Target, a LuxR family transcriptional regulator from Bacteroidota: MIKVHIADDHKMLVEGLRLAINESEVAEVSDVSFSLNECRKMLTQALPDVLLLDISMPDGNGIEFCSEIHESYPGVKILILTSHDEYTMVNRAMSAGASGYILKNALSEEVIKGIETVLSGEIFLSHQIDLLVKKCTGDTVWLTVREQELLCHIVNGLTNQEIAEQMYLSVETIKTYRKNLIQKLGARNSMDLVRIAIQDKWI

Starting binder, a 117-residue nanobody (VHH): QLQLVESGGGLVQAGGSLRLSCTASGSTNYMGWFRQGPGKEREFVAYITVSDGKTYYADSVKGRFTISRDNAKNTLYLQMNSLKSEDTAVYYCAASASPDDLDDDVWGKGTRVTVSS

This is the structural model for those sequences.
């Protein structure tokens, strides 16, 4: 029986998910947490097979938490369950080590399918998110860890020289990476790249 | 090198108005406003393309804020109307001088806006 930990602060949603998961005959809810701090503490005591994680938690950044858990407990599959339907949130979550991304308005059957899929080692995107990713990117575009790092430095106002020092690259390489980011994200110019990065939540 | 100096910040009551200015020491191709509220990450407000005057706004400020530029003075403005407490932030001017956008973006030191309820 697959063990599932639900980390979400919406009590009614959690109870509905618990019922659906436990009735599936595929998985059971082993733990529930209503904050990232509570979730972190419980994970030191018992590890689930799948963590259903809401990234909009009251006490922190769920994407950063996803990265923390992925690094600390690589055997735990992380499945994001959230109301955020922006492509950039999907990319950030997947880059942080999530194995799947599901909207809270998804059917319970999709949640069950997502649990099975991530344990098989595959990526799961709920139907609406899958359509969003395909429509927005054509083939699907993910920022690499290095591309994400560069974008963060740009938004934080580091000069090309400072970025080159941080990333152990030449200034000319940073300029090339910046040009490639502008093209990849469809930005009109460097100011528009910063706008896209911030407004569309790429960072 | 290119320098940006913001001014016009201050204390204002909710529903009030304020006009921010940002003077550039040289030519720019793009100029914009960003802001950072207490305990929050930096947020886009608006930008303008100098060559054709096209403007872009964050949804949270559309209809309330107007970005404009005086080309003769190399000065960017942000007219902020119908201010809300959530508009409280340090407002930063940003600019790019490079037509190919491979050079650094330049940022001002910021001007503080406080909207009291």
């Amino acid at each position: 029986m697959i063990k599932v930990h639900i980390a979400d602060d919406h009590k009614m949603l959690v109870e509905g998910l618990r019922l659906a998961i436990n009735e599936s005959e595929v998985a059971e809810v082993s733990d529930v947490s209503f904050s990232l701090n509570e979730c972190r503490k419980m994970l030191t005591q018992a590890l689930p097979d799948v963590l259903l994680l809401d990234i909009s938690m009251p006490d922190g950044n769920g994407i950063e938490f996803c990265s923390e858990i992925h690094e600390s407990y690589p055997g735990v599959k992380i499945l994001i369950l959230t109301s955020h339907d922006e492509y950039t949130m999907v990319n950030r979550a997947m880059s942080a080590g999530a194995s799947g991304y599901i909207l809270k308005n998804a059917l319970s059957e999709e949640v069950i399918k997502g649990i099975e899929t991530v344990l098989s080692g595959e990526i799961f995107l709920s139907h609406q998110i899958d359509l969003l990713v395909k429509k927005c990117t054509g083939d699907t575009v993910w920022l690499t860890v290095r591309e994400q790092e560069l974008l963060c430095h740009i938004v934080n106002g580091l000069t090309n020289q400072e970025i080159a020092e941080q990333m152990y690259l030449s200034v000319e390489t940073i300029k090339t990476y910046r040009k490639n980011l502008i093209q990849k994200l469809g930005a009109r110019n460097s100011m528009d790249l910063v706008r896209i990065a911030i407004q569309d939540k790429w960072i | 090198q290119l320098q940006l100096v913001e001014s016009g910040g201050g204390l204002v009551q909710a529903g009030g108005s304020l006009r921010l200015s940002c003077t550039a020491s040289g030519s720019t191709n793009y100029m914009g406003w960003f802001r950072q509220g207490p305990g929050k990450e930096r947020e886009f407000v608006a930008y303008i393309t100098v060559s054709d005057g096209k403007t872009y706004y964050a949804d949270s400020v559309k209809g309330r804020f107007t970005i404009s530029r005086d080309n003769a003075k190399n000065t960017l403005y942000l007219q902020m109307n119908s201010l809300k407490s959530e508009d409280t932030a340090v407002y930063y001017c940003a600019a790019s001088a490079s037509p190919d956008d491979l050079d650094d973006d330049v940022w001002g030191k910021g001007t503080r806006v406080t909207v009291s309820s």

The site lies in the mostly helical C-terminal part of the target. It includes hydrophobic residues (I154, V155, M191, V194, I198), polar ones (T159, N160, N189, S190), the acidic D192 and several basic side chains (K175, R178, K179, R188, R195). Numbering is sequential along each chain, with no antibody scheme applied, and every residue numbered above 117 belongs to the target.

All structures and binding effects here are computed, not measured. Each mutant is made from the best design so far, called the template, and is compared with it. The first template is the starting nanobody, which has no reliable predicted position on the target.

Note on P99Y, in the binder's CDR3 loop: predicted affinity for the target stays about as it is. Trading a rigid proline for a large aromatic residue leaves the placement of the nanobody uncertain, so there are no contacts to compare. The template keeps P99.

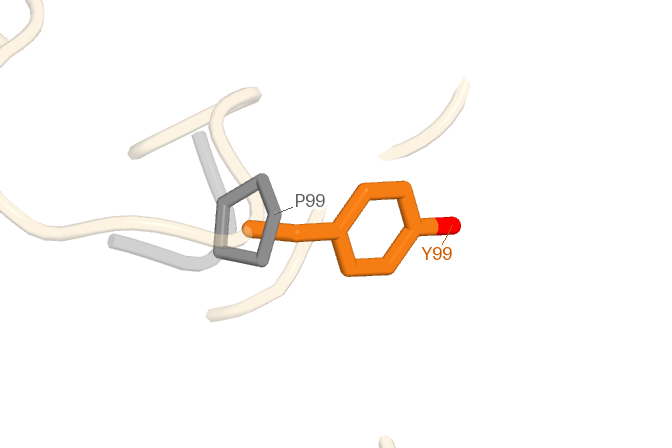
P99Y, with the old side chain in gray and the new one in orange; target residues, blue in these close-ups, are too distant to appear here. These views use one predicted model apiece and draw its polar contacts as dashes; some don't hold up in repeat predictions, and the text doesn't count them.

G32Q in the binder, at the end of CDR1: predicted to bind more poorly than the template. Neither version settles into a dependable pose, so contacts cannot explain the drop. Glutamine may need room that glycine does not, and the change is discarded.

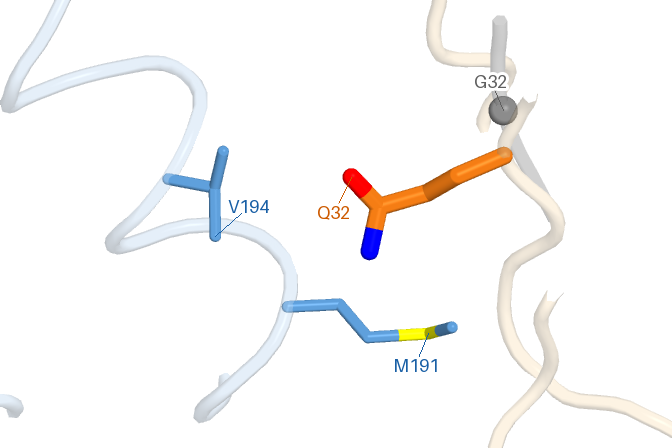
G32Q, shown with target residues M191 and V194.

In the presence of D104E, in CDR3, modelled binding to the target appears enhanced. The nanobody now takes up a defined position, with E104 resting against target T159 and N160 and hydrogen bonding to the N160 backbone. Glutamate keeps the charge of aspartate and adds a methylene, so the longer reach plausibly brings the carboxylate to that backbone. This mutant becomes the template.

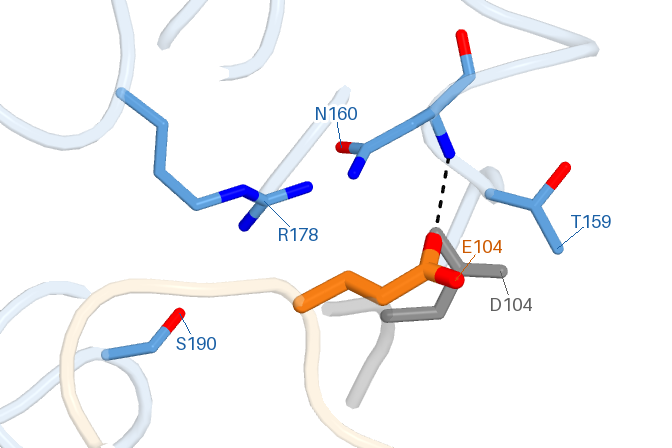
D104E, shown with target residues T159, N160, R178 and S190.

A97G, also in CDR3, seems to leave predicted affinity intact. Neither residue has a lasting contact with the target, but the surroundings shift. Binder F34 gains contact with target R195, A94 with M191 and S96 with S190, while D101 loses its backbone bond to S190, L102 leaves I182 and D103 loses its bond to N160. These shifts may cancel out, and A97 stays.

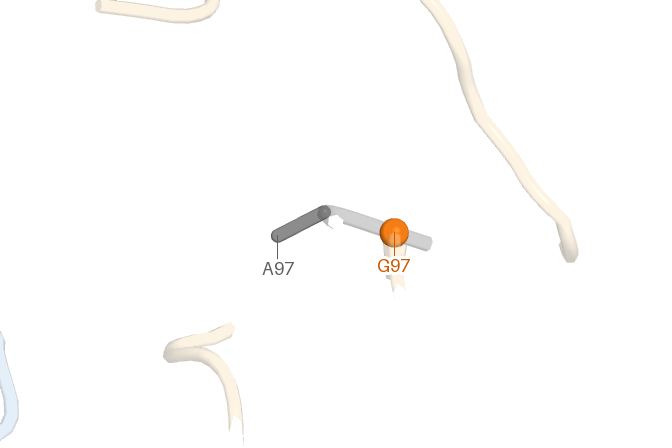
A97G, with no target residue near enough to be drawn.

Note on Y30R, in CDR1: it greatly weakens predicted affinity. Y30 lies against target N189 and M191, whereas the arginine mutant can no longer be placed with confidence. A long, positive side chain is probably a poor match for a spot next to the hydrophobic M191 and the basic R188. The template is unchanged.

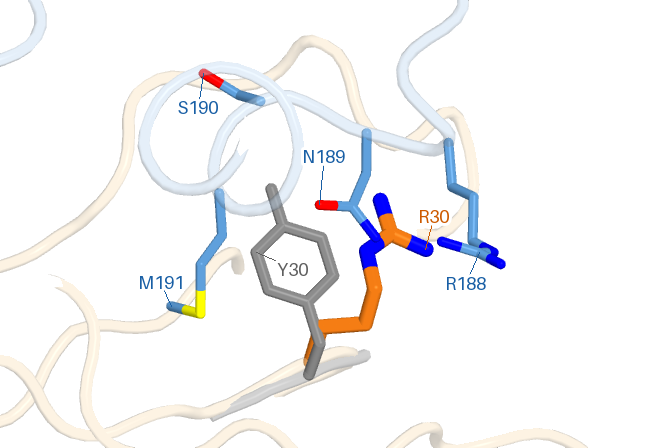
Y30R laid onto the template's pose, with target residues R188, N189, S190 and M191.

Y30F in the binder: likely a poorer binder than the template, by prediction. Only the hydroxyl is removed, yet the pose that holds Y30 against target N189 and M191 becomes uncertain. The ring alone does not seem sufficient, although Y30 shows no hydrogen bond to the target that would explain why. Tyrosine is retained.

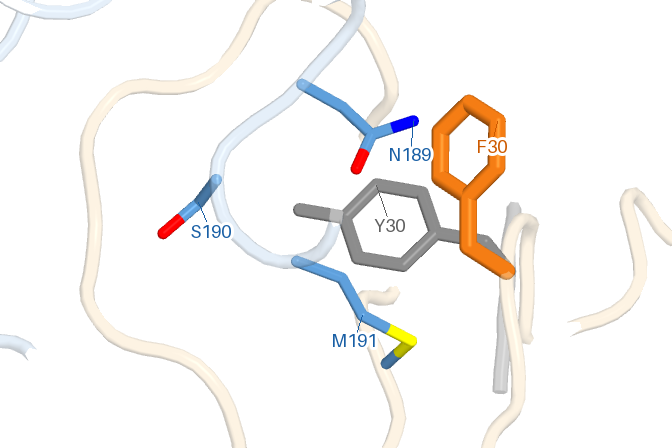
Y30F, shown with target residues N189, S190 and M191.

With L102Y in CDR3, computed binding appears enhanced. Tyrosine sits against target K179 and I182 just as leucine does, and its broad ring may cover the aliphatic part of the lysine better. Nearby, binder D105 gains a hydrogen bond to target S190 and D103 loses contact with K175, so some of the benefit could come from the loop resettling. L102Y joins D104E in the template.

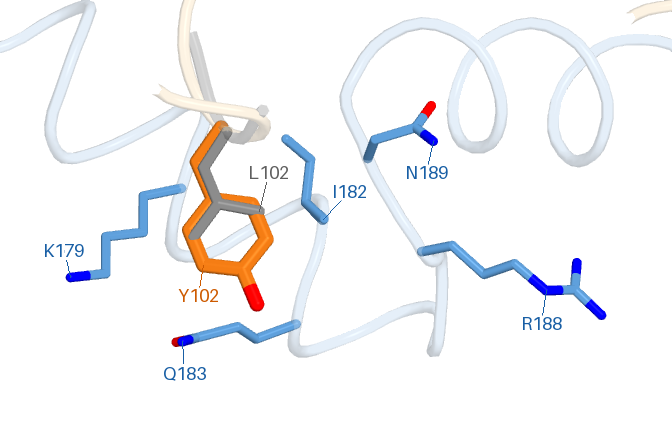
L102Y, shown with target residues K179, I182, Q183, R188 and N189.

E104R seems to diminish predicted affinity sharply. The glutamate's hydrogen bond to the backbone of target N160 gives way to an arginine bond to the backbone of G157, with packing against L158 and T159. Binder D101 also loses its hold on N189 and S190, and D103 its bond to N160, and new contacts from A94 and W107 do not compensate. Reversing the charge near target R178 probably displaces the loop. E104 stays.

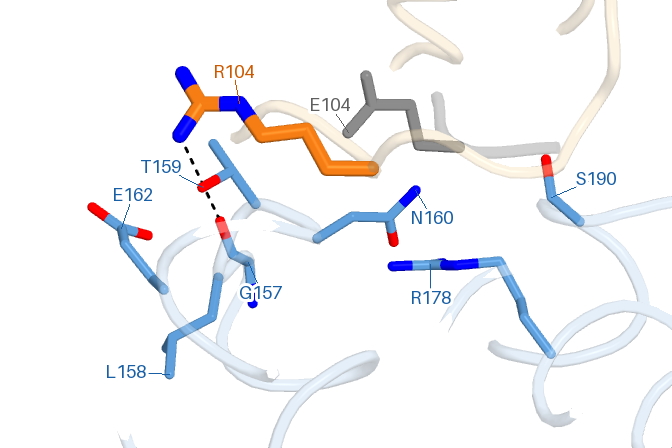
E104R, shown with target residues G157, L158, T159, N160, E162, R178 and S190.

Note on D103Q, in CDR3: it weakens predicted affinity. D103 hydrogen bonds to target N160 and, through its own backbone, to S190, while glutamine only grazes these residues, K175 and R178. Binder Y102 and E104 pick up bonds to N160, but Y102 leaves I182 and D101 leaves N189 and S190. A short acidic side chain may suit this basic neighbourhood better than a longer neutral one, and D103 is kept.

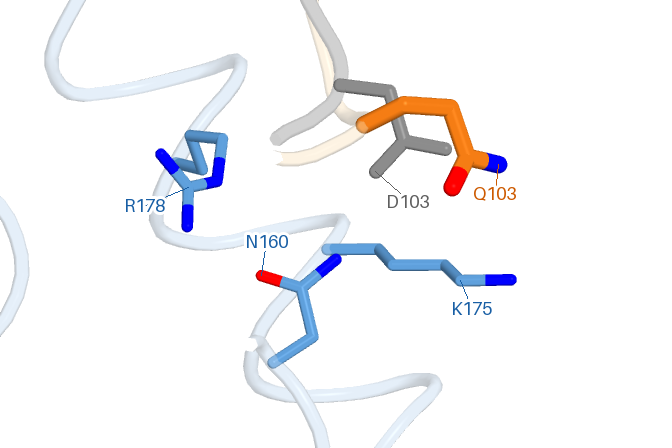
D103Q, shown with target residues N160, K175 and R178.

D101Q in the binder's CDR3: expected to bind on par with the template. D101 touches target N189 and forms a backbone-to-backbone hydrogen bond with S190, whereas glutamine makes only glancing contact. Binder Y102 gains a bond to target Q183, while D103 loses its bonds to N160 and S190 and D105 its bond to S190. The contacts do not explain why this costs so little, which cautions against treating any of these bonds as essential. The change is not adopted.

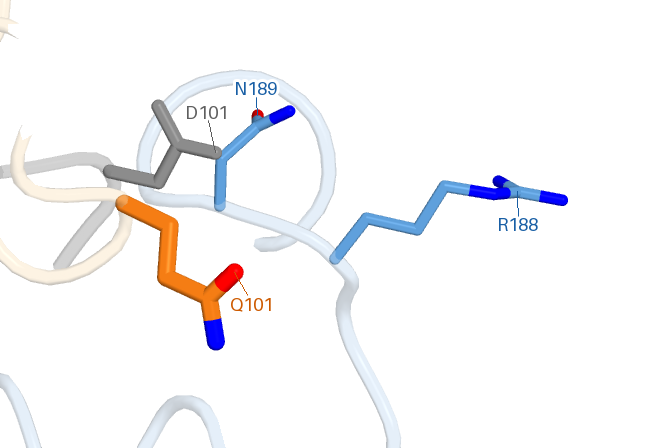
D101Q, shown with target residues R188 and N189.

In the presence of D105I, near the end of CDR3, predicted binding appears greatly enhanced. Aspartate lies against target S190 and M191, hydrogen bonding to S190 and to the M191 backbone. Isoleucine gives up those bonds, keeps the packing and extends it to V194. The likely reason for the gain is that a nonpolar side chain covers this hydrophobic surface without the cost of burying a charge.

The wider interface moves as well. Binder F34 now meets target R195, R42 meets I198, and Y47 hydrogen bonds to N189, while Y56 loses its hydrogen bond to R188 and D101 lets go of N189 and S190. The template now carries L102Y, D104E and D105I.

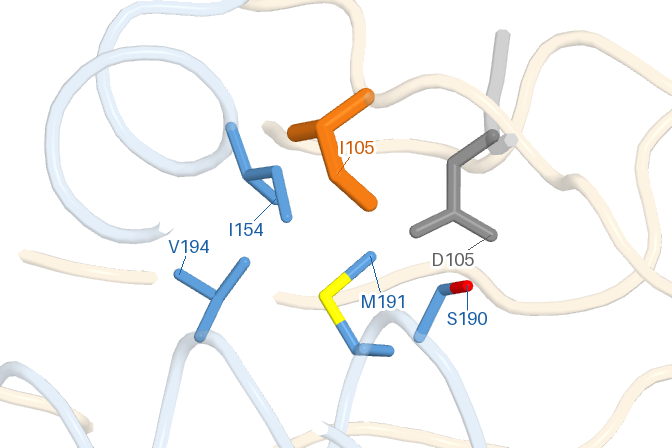
D105I, shown with target residues I154, S190, M191 and V194.

I105W seems to diminish modelled affinity severely. Where isoleucine fits against target S190, M191 and V194, tryptophan keeps only V194. Binder W107 gains contact with target I198, but R42 loses it, Y102 comes off K179, and E104 loses a hydrogen bond to N160. The indole is probably too bulky for this space and pushes its neighbours out of place. I105 stays.

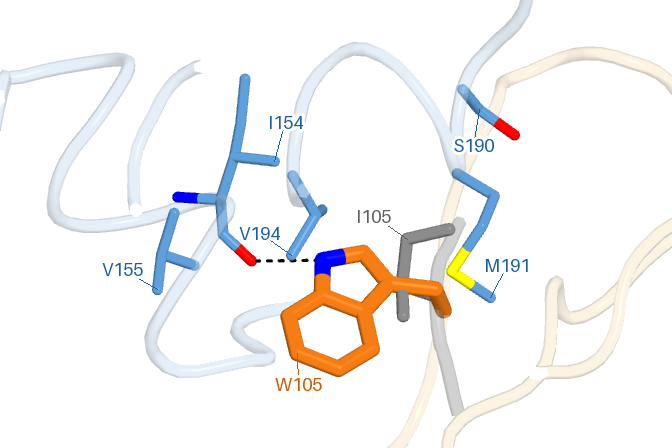
I105W, shown with target residues I154, V155, S190, M191 and V194.

Note on Y47N, at the start of CDR2: predicted affinity is much weaker. Y47 hydrogen bonds to target N189 and D192 while lying against M191 and D192. Asparagine merely brushes M191 and R195, and binder Y56 loses contact with R188, though the Y102 backbone gains a bond to R178. Asparagine can form hydrogen bonds, but it seems too short to reach the same partners or replace the ring's surface. The change is dropped.

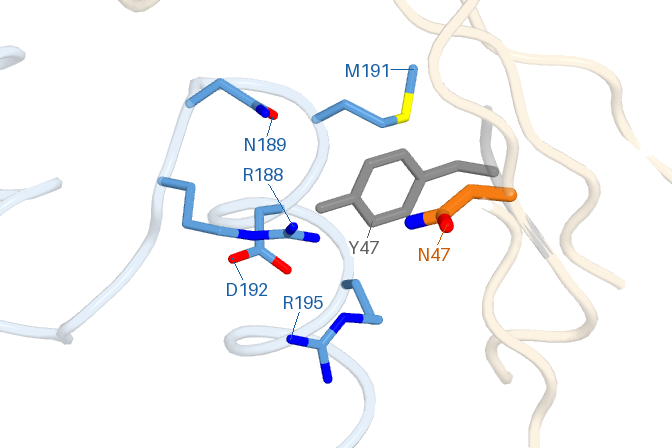
Y47N, shown with target residues R188, N189, M191, D192 and R195.

Y30S in the binder: predicted to bind about as well as the template. Serine still touches target M191 but no longer N189, and binder Y47 loses its hydrogen bond to N189. A large ring thus seems unnecessary at position 30 in this template. Serine and tyrosine share a hydroxyl that phenylalanine and arginine lack, which may matter, although those mutants come from an earlier template. Y30 remains.

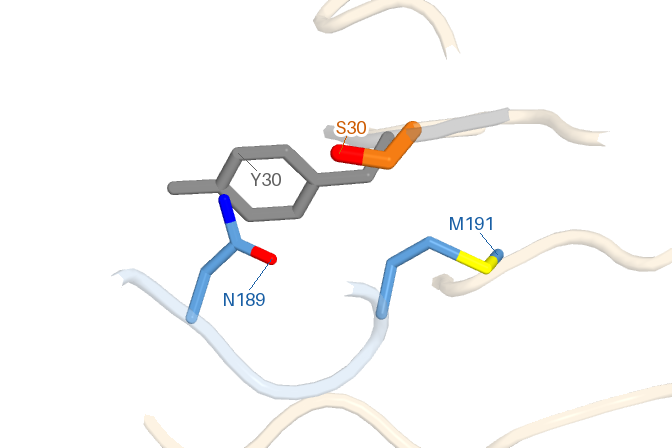
Y30S, shown with target residues N189 and M191.

With Y47I present, computed binding appears strongly diminished. Isoleucine contacts target M191 and R195 but cannot form the tyrosine's hydrogen bonds to N189 and D192. Binder F34 loses R195, A94 loses M191 and D103 loses its backbone bond to R178, while D101 and Y102 return to earlier contacts. Taken with Y47N, this suggests that the position needs both a ring and a far-reaching polar tip. The template keeps Y47.

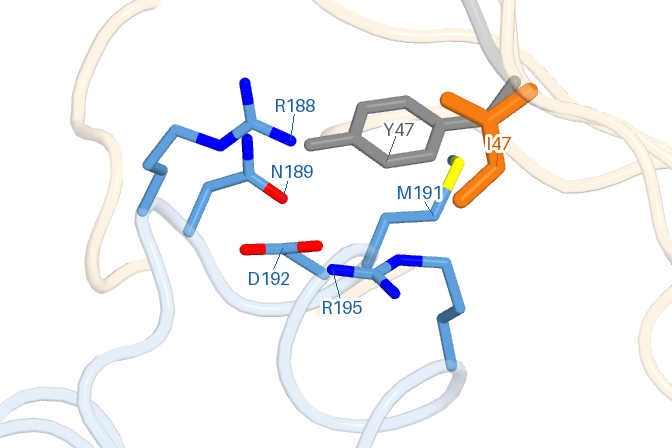
Y47I, shown with target residues R188, N189, M191, D192 and R195.

I105L seems to diminish predicted affinity. Leucine stays against target S190 and M191 but misses V194. The interface partly reverts to its arrangement before D105I, with binder D101 back on N189 and S190, F34 off R195, and Y47 no longer bonded to N189. Because the two side chains match in size, shape is the likely cause, with isoleucine's branch near the backbone fitting better. I105 is retained.

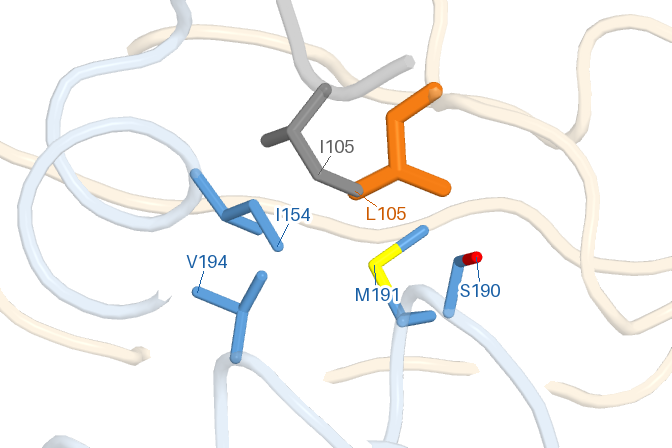
I105L, shown with target residues I154, S190, M191 and V194.

Note on Y56W, at the far end of CDR2: it leaves predicted affinity essentially as is. Either ring lies against target R188, in keeping with the tendency of aromatic faces to pair with arginine. Binder Y47 loses its hydrogen bond to N189, as it does with Y30S, again at no evident cost. The template keeps Y56.

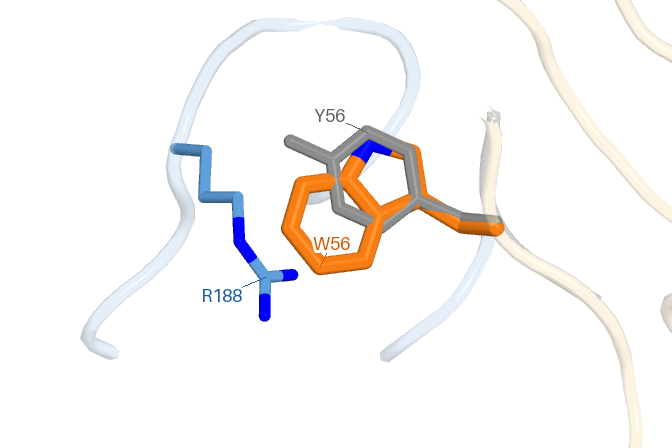
Y56W, shown with target residue R188.

The best design overall carries L102Y, D104E and D105I. It has a confidently modelled interface and is predicted to bind far better than the starting nanobody.

Its sequence is: QLQLVESGGGLVQAGGSLRLSCTASGSTNYMGWFRQGPGKEREFVAYITVSDGKTYYADSVKGRFTISRDNAKNTLYLQMNSLKSEDTAVYYCAASASPDDYDEIVWGKGTRVTVSS

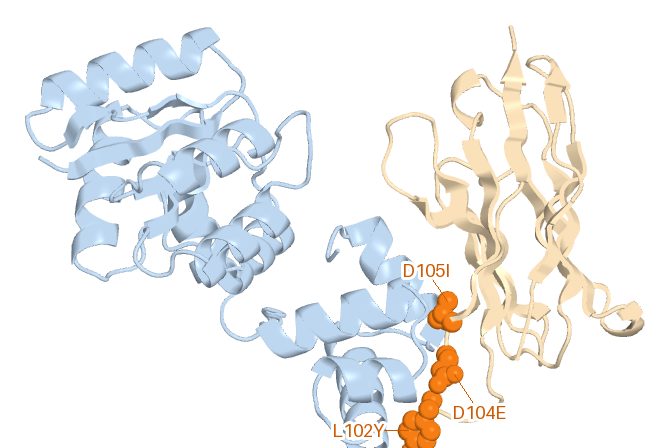
The whole final complex, with the target in pale blue, the binder in pale orange and the side chains of L102Y, D104E and D105I as orange spheres.

The predictions favor a binder that covers the target's hydrophobic surface at M191, V194 and I198 with closely fitting side chains. Isoleucine is the best residue tried at binder position 105, where it spans target S190, M191 and V194. Binder F34, R42, F44, A94 and W107 also meet this helix, though none is tested by a change. Position 47 calls for tyrosine, which combines packing on M191 with a hydrogen bond to D192, while its bond to N189 looks dispensable.

Along the polar, basic side of the site, the predictions favor glutamate at binder position 104 to reach target N160, aspartate at 103 near R178, and tyrosine at 102 against K175 and K179. There is more freedom elsewhere: position 30 accepts tyrosine or serine, 56 accepts tyrosine or tryptophan, and A97G, P99Y and D101Q make little difference in their respective templates.

The changes to avoid are arginine at 104 or 30, phenylalanine at 30, glutamine at 32 or 103, and a smaller polar or aliphatic residue at 47. At 105, aspartate, tryptophan and even leucine all fall short of isoleucine, so the predictions favor the shape of that side chain as well as its nonpolar character.